The target was a CobW C-terminal domain-containing protein from Streptomyces.

Target sequence: MDEIQAPPGAILLISVWWEPAPSGLRARVVRTLDAREPGGEILLLAGRQEVMAVVEEWLNSWEQSHR

Starting antibody Fv, numbered sequentially along each chain: VH: QVQLVQSGAEVKKPGSSVKVSCKASGGSISDSEISWVRQAPGQGLEWMGWILPSLGMKNYAQKFQGRVIITADESSNTAYMELNSLKSEDTAVYYCAKRNVRPLRRYVVLNDSELDIWGQGTMVTVSS VL: DIVLTQTPLSLPVSLGDQASISCRSSQSDPILIPLIVIHWYLQKPGQSPKLLIYKTSKRASGVPDRFSGSGSGTDFTLKISRVEAEDLGVYFCSQDGQFNQTTFGAGTKLELK

Computed backbone of the complex, before any changes:
């Protein structure tokens, strides 16, 4: 018996930590556009604004893949 | 072609320190994530820590926290691993290994490579 | 802390055999399990390790297509379709953590019968 599968979802995982030199937030982002595929794009970045930009890019890309 | 050349073998007494160098050629260390991995005789691979100089990042394995210091000197294109308070159990070949990163304006991408370039290894022997 | 369990620890083969090596992650967090990828390295006697497979299934540059990687969740496999003499050595799997730490499996020695 086959069931109709929902469209694939996407995952974004943010891990954050603090570094002293230069002082500030660091982040590791794993982002996918299809959670059924293993792995994803791994980004390393510094700063709150950069984290927010990566999330926005990811949501935009995911929404575009459904149009 | 990118290469990593490590400093020569060392014989150390318990309680002392060792500092192993890892010089990159054919590419910049600032564009690299550098990991340090050791291998005791007849044993497997044990990750010690890493550094990403371009974003000021480093991390150490909990086992080595407080004893290991990893640094990079971009002007000499060389990474260093210093292990303090040496014990006989620290006898091993110490490797540096690098992963290329792709810098973009606001972040660095790791997905396009893994630890694909390894140094030749540095034997450190800790004995009385 | 993550442990990677490789099986078997020793794999005797004849040249031309198919070989299969398993790597299992001890990760138990259901949020992290779908994100696991495994990398595979070969260390030949007297040499540094060399990357074979990254992100579970992608062959590194110059790696012959007789090597393939697969798996998902916590269970991963490296296969060699026809073992050649230059394939002998110790195979290690690895997993990267969310704070950039790396764990290696204990290794699988591929050796002639």

All structures and binding changes described here were computed, not measured.

## Step 1

Heavy-chain L55V + G56N + R106L with light-chain L35Y was predicted to be severely damaging. No reliable pose emerged. In the starting design, heavy-chain Leu55 (CDR-H2) had rested on target Leu44 and Leu45, Gly56 lay near target Arg26, and Arg106 (CDR-H3) touched target Glu50 and Ala53. Light-chain Leu35 (CDR-L1) had covered target Ile11, Leu13 and Val30. Reshaping two hydrophobic contacts at once may have been too disruptive.

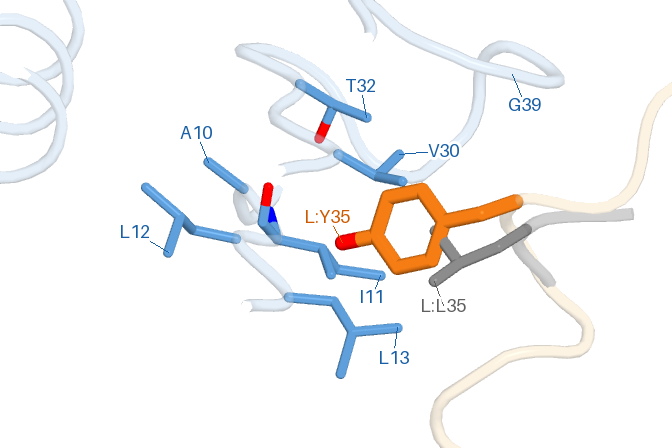
Light-chain L35Y, overlaid on the earlier pose, near target Ile11, Leu13 and Val30, with the old side chain gray, the new one orange and the target blue. Each close-up shows one of several predicted models, with close polar atoms joined by dashes; a bond that most other predictions lack is treated as absent in the text.

## Step 2

Heavy-chain L55M with light-chain F99M was expected to reduce affinity. Met55 still reached target Leu45 but lost target Leu44 and the backbone hydrogen bond to target Arg26. In CDR-L3, Met99 only grazed target Ser15 and Trp17, where Phe99 had packed. Flexible methionines apparently filled these sites less well.

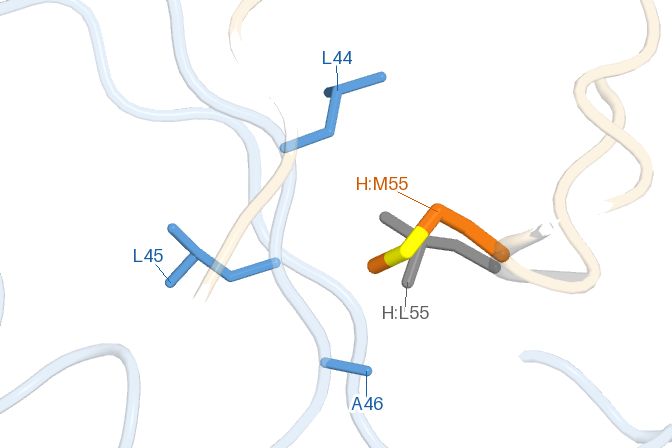
Heavy-chain L55M beside target Leu44, Leu45 and Ala46.

## Step 3

For heavy-chain L55F + Y107F with light-chain L35H + F99L, the predicted effect was strongly negative. The complex could not be modelled with confidence. The changes altered the hydrophobic contacts of heavy-chain Leu55 and light-chain Leu35 and Phe99, and removed the hydroxyl from heavy-chain Tyr107, which had lain against target Leu43, Leu45 and Val54. Their individual effects could not be separated.

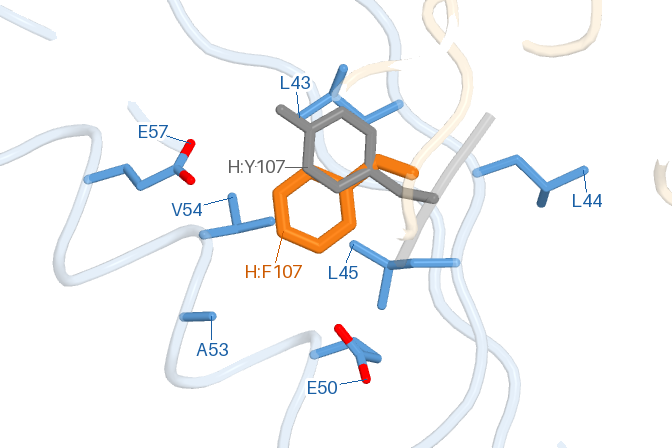
Heavy-chain Y107F with target Leu43, Leu45, Val54 and Glu57.

## Step 4

Light-chain P34L + N100H was predicted to be beneficial, and became the current lead. Leu34 reached target Ile11, whereas proline had made no lasting contact. His100 kept the hydrogen bond that asparagine had made to target Arg28 and added packing against Arg28 and Leu44, as suits a flat, polar ring. Heavy-chain Trp50 also gained target Trp17, although heavy-chain Leu55 and Arg106 gave up some contacts.

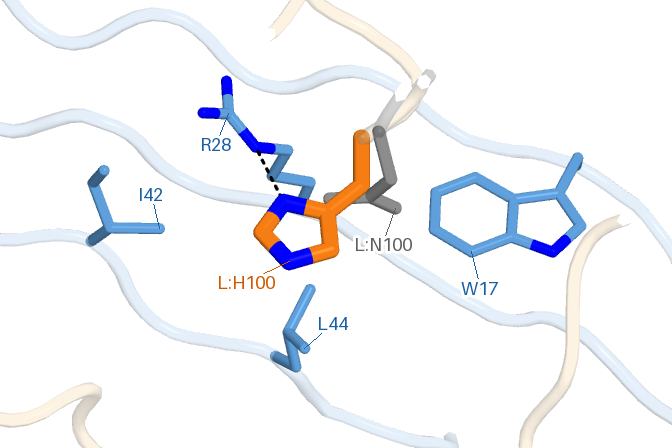
Light-chain N100H with target Trp17, Arg28, Ile42 and Leu44.

## Step 5

Heavy-chain L52F + R106H was predicted to be neutral, so the current lead was kept. Phe52 sat on target Leu44 as leucine had. His106, shorter and mostly uncharged, lost the salt bridge that arginine now made with target Glu50. Backbone hydrogen bonds from heavy-chain Leu55 and Gly56 to target Arg26 appeared and may have compensated.

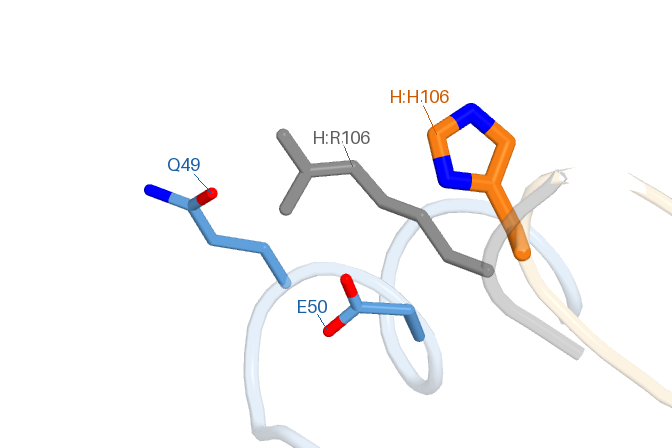
Heavy-chain R106H near target Gln49 and Glu50.

## Step 6

Heavy-chain M57S + L110A with light-chain L32F + L34N was expected to enhance affinity, and all four changes were carried forward. Ser57 traded methionine's broad packing on target Trp17, Arg26, Leu44 and Leu45 for a hydrogen bond to target Glu19. Ala110 preserved the backbone pairing with target Ile42 and touched target Leu44, so a large side chain seemed unnecessary there.

On the light chain, Phe32 retained target Leu13, while Asn34 exchanged the Ile11 contact for a backbone hydrogen bond to target Gly39. Heavy-chain Gly56 also bonded to target Arg26. The added polar contacts may have outweighed the lost packing, but no single change could be credited.

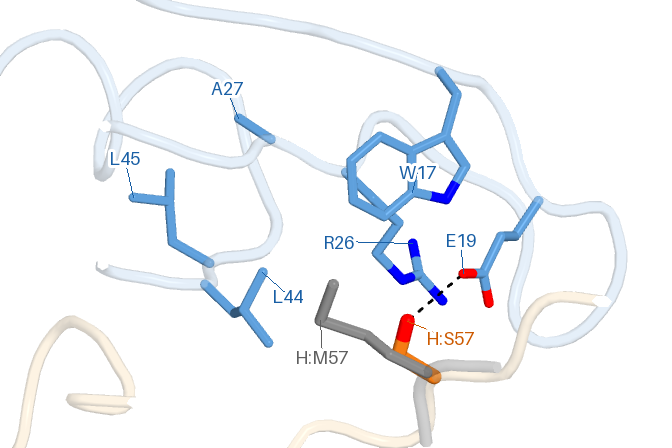
Heavy-chain M57S among target Trp17, Glu19, Arg26 and Leu44.

## Step 7

Heavy-chain L55I + V109E with light-chain L35V + G97R was predicted to be highly deleterious. No dependable pose was obtained. Glutamate put a charge where heavy-chain Val109 had met target Leu43, and arginine put a positive charge where the backbone of light-chain Gly97 had bonded to target Arg28. Either could have been costly, as could the β-branched replacements for the two interface leucines.

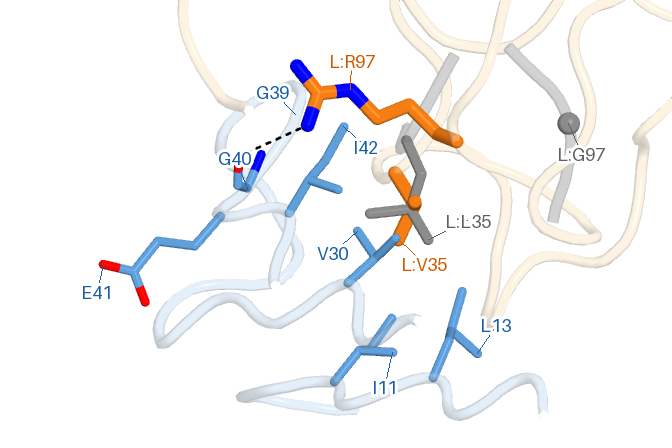
Light-chain L35V + G97R with target Ile11, Leu13, Val30 and Ile42.

## Step 8

The predicted effect of heavy-chain A110L with light-chain Q98L was negative. Leu110 reproduced alanine's contacts with target Ile42 and Leu44, so its bulk brought no evident gain. Leu98 lost the backbone hydrogen bond to target Ser15 and merely brushed target Arg28. Because that bond did not involve the glutamine side chain, its loss suggested a small displacement of CDR-L3.

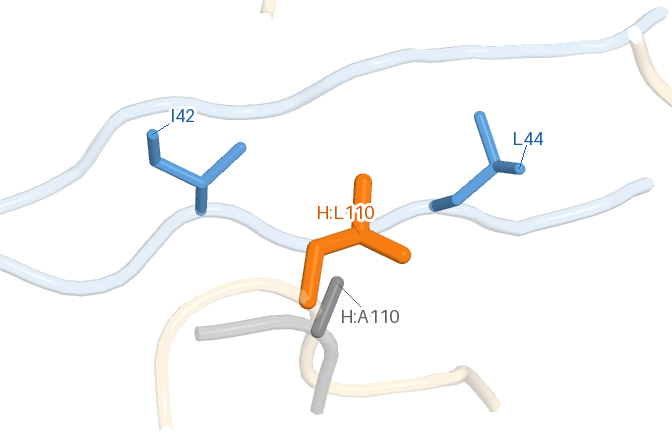
Heavy-chain A110L beside target Ile42 and Leu44.

## Step 9

Light-chain D96Y + H100F was expected to reduce affinity sharply. Phe100 packed against target Arg28, Ile42, Leu43 and Leu44 but could not form histidine's hydrogen bond to Arg28. Tyr96 made no stable contact, where aspartate had lain at the edge of Arg28. The pose also shifted, parting heavy-chain Trp50 from target Trp17 and moving the heavy-chain Ser57 hydrogen bond from target Glu19 to Arg26. Extra hydrophobic contact apparently could not replace the polar surroundings of Arg28.

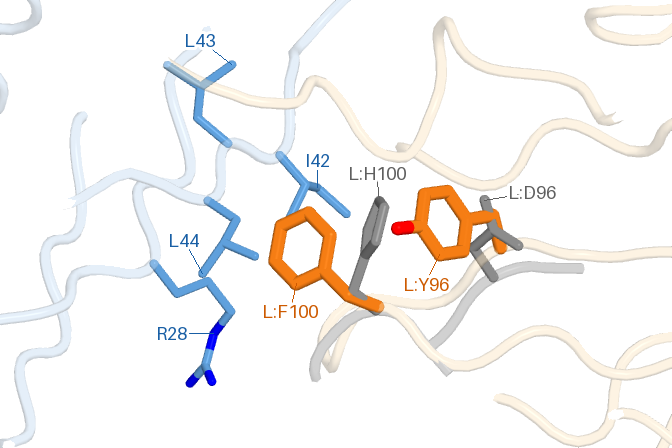
Light-chain D96Y + H100F near target Arg28, Ile42 and Leu44, with the old binder overlaid on the new pose.

## Step 10

Heavy-chain G56D with light-chain Q98L was predicted to be tolerated, without improving on the current lead. Asp56 kept the backbone bond to target Arg26 and added contact with target Pro22. This time Leu98 retained the backbone bond to target Ser15, suggesting that glutamine was dispensable provided the main chain stayed in place.

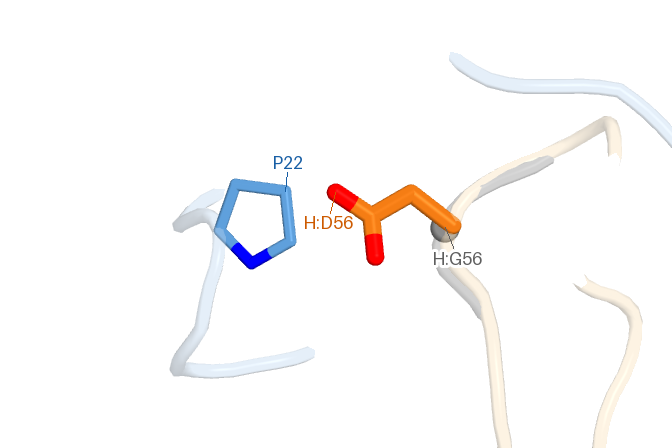
Heavy-chain G56D beside target Pro22.

## Step 11

Light-chain G97D + H100N was predicted to be harmful. Both residues still hydrogen-bonded to target Arg28, but aspartate formed no salt bridge with it. Asn100 no longer reached target Leu44, and heavy-chain Trp50 again lost target Trp17. Together with steps 4 and 9, this suggested that position 100 needed both a ring and a hydrogen-bonding group, although it was never changed alone.

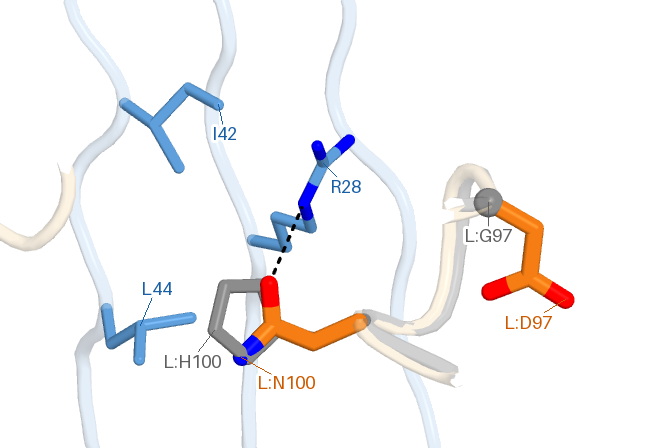
Light-chain G97D + H100N with target Arg28, Ile42 and Leu44.

## Step 12

Heavy-chain Y107F + N111V was predicted to be advantageous, and this variant became the current lead. Tyr107 had hydrogen-bonded to target Arg31 and Glu57 and packed on target Leu43, Leu45 and Val54. Phe107 gave up these contacts, instead resting on target Ala46 and pairing with its backbone. Asn111 had bonded to the backbone of target Gly40 and Ile42, whereas Val111 paired main chain to main chain with Ile42 and packed on Ile42 and Leu44.

CDR-H3 had in effect slid by one residue along the target strand. Val109 took over the pairing with target Leu44 from Val108, which now touched target Leu45 and Glu50, and heavy-chain Arg105 formed a salt bridge with Glu50. Valine's preference for β-strands and the loss of the tyrosine hydroxyl may both have favored this longer pairing.

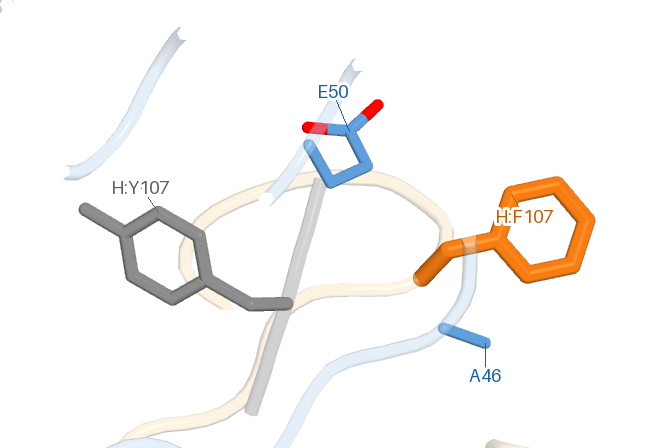
Heavy-chain Y107F near target Ala46 and Glu50, with the old binder overlaid on the new pose.

## Step 13

Heavy-chain G56D with light-chain D96V was expected to leave affinity essentially unchanged. Asp56 again touched target Pro22 while preserving the backbone bond to target Arg26. Val96, like aspartate, only skirted target Arg28, so the negative charge at that position appeared to contribute little.

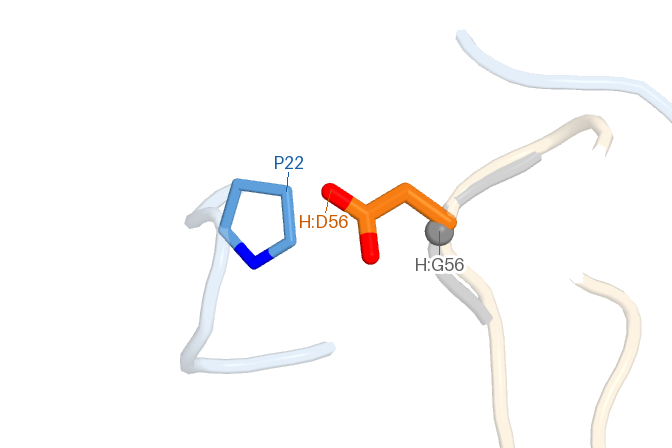
Heavy-chain G56D next to target Pro22.

## Step 14

Heavy-chain S113A with light-chain D96V was predicted to be harmless but offered no gain. Neither serine nor alanine at this CDR-H3 position engaged the target consistently, and Val96 remained at the margin of target Arg28. Both positions seemed peripheral.

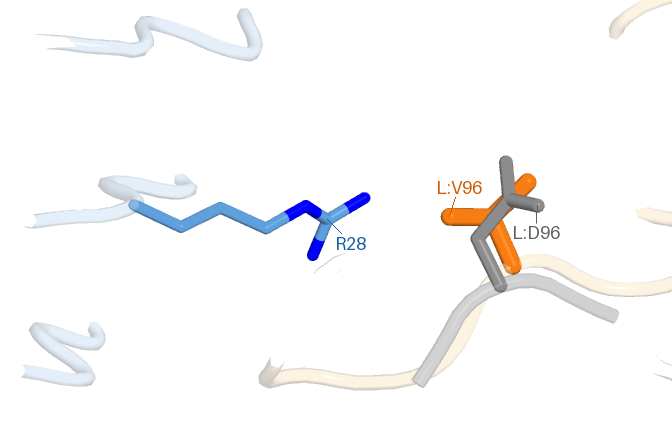
Light-chain D96V near target Arg28.

## Step 15

Heavy-chain A110L with light-chain Q98L, the pair from step 8, was now predicted to be neutral. In the shifted CDR-H3, Ala110 scarcely touched the target, and leucine found room against target Glu41 and Leu43. Leu98 kept its backbone bond to target Ser15 and packed on target Leu13. The different outcome probably reflected the new strand register, although the added contacts brought no predicted benefit.

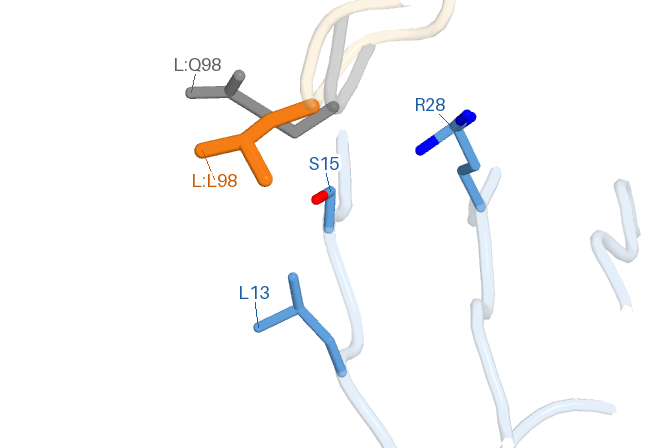
Light-chain Q98L with target Leu13, Ser15 and Arg28.

## Step 16

Heavy-chain L52I with light-chain L35K was predicted to be tolerated, leaving the current lead in place. Ile52 largely withdrew from target Leu44. Lys35 left target Ile11 and Leu13, hydrogen-bonded to the backbone of target Ala35 and Glu37, and lay against target Gly39. These polar contacts may have offset the lost packing.

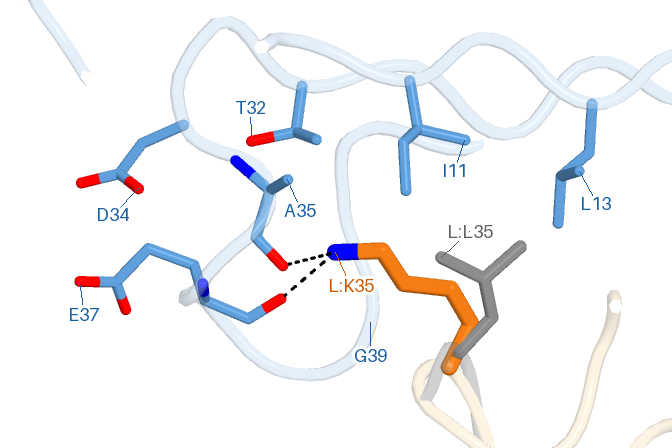
Light-chain L35K with target Ile11, Leu13, Ala35, Glu37 and Gly39.

## Final design

The best design was that of step 12, with a confidently modelled interface and much better predicted binding than the start. It carried heavy-chain M57S + Y107F + L110A + N111V and light-chain L32F + P34N + N100H.

Final sequence: VH: QVQLVQSGAEVKKPGSSVKVSCKASGGSISDSEISWVRQAPGQGLEWMGWILPSLGSKNYAQKFQGRVIITADESSNTAYMELNSLKSEDTAVYYCAKRNVRPLRRFVVAVDSELDIWGQGTMVTVSS VL: DIVLTQTPLSLPVSLGDQASISCRSSQSDPIFINLIVIHWYLQKPGQSPKLLIYKTSKRASGVPDRFSGSGSGTDFTLKISRVEAEDLGVYFCSQDGQFHQTTFGAGTKLELK

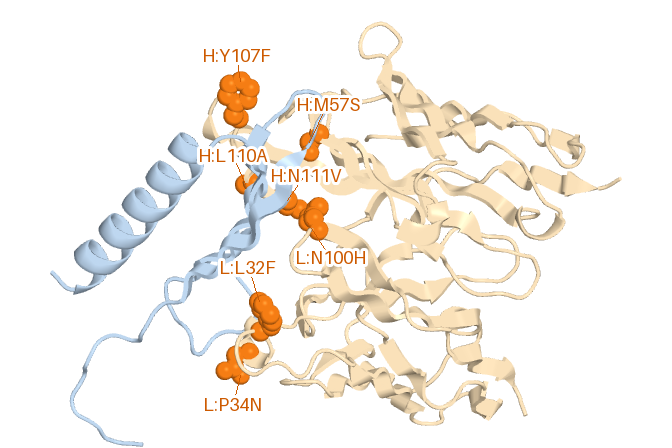
The final complex, with the target pale blue, the binder pale orange and side chains differing from the start as orange spheres.

The predictions favored a CDR-H3 that paired with the target strand from Ile42 to Ala46, through hydrophobic heavy-chain Phe107, Val109 and Val111, with Arg105 opposite target Glu50. Target Leu44 was the hub, also receiving heavy-chain Leu52 and Leu55 and light-chain His100. Histidine appeared to suit that last position because it both packed and hydrogen-bonded to target Arg28.

Around this core, the predictions favored a small polar residue at heavy-chain 57 for target Glu19, and aromatics at heavy-chain 50 and light-chain 99 near target Trp17 and Ser15. Light-chain Phe32 and Leu35 covered the target's Ile11 and Leu13 patch, although lysine was an acceptable alternative at 35. Heavy-chain 56 and light-chain 98 bonded through their backbones and could accept other side chains.

Changes to avoid, all inferred from combinations, included replacing heavy-chain Leu55 or light-chain Phe99, Gly97 or His100, and placing a charge at heavy-chain 109. Extra hydrophobic contact alone did not reliably improve predicted affinity, particularly when it came at the cost of a hydrogen bond to target Arg28.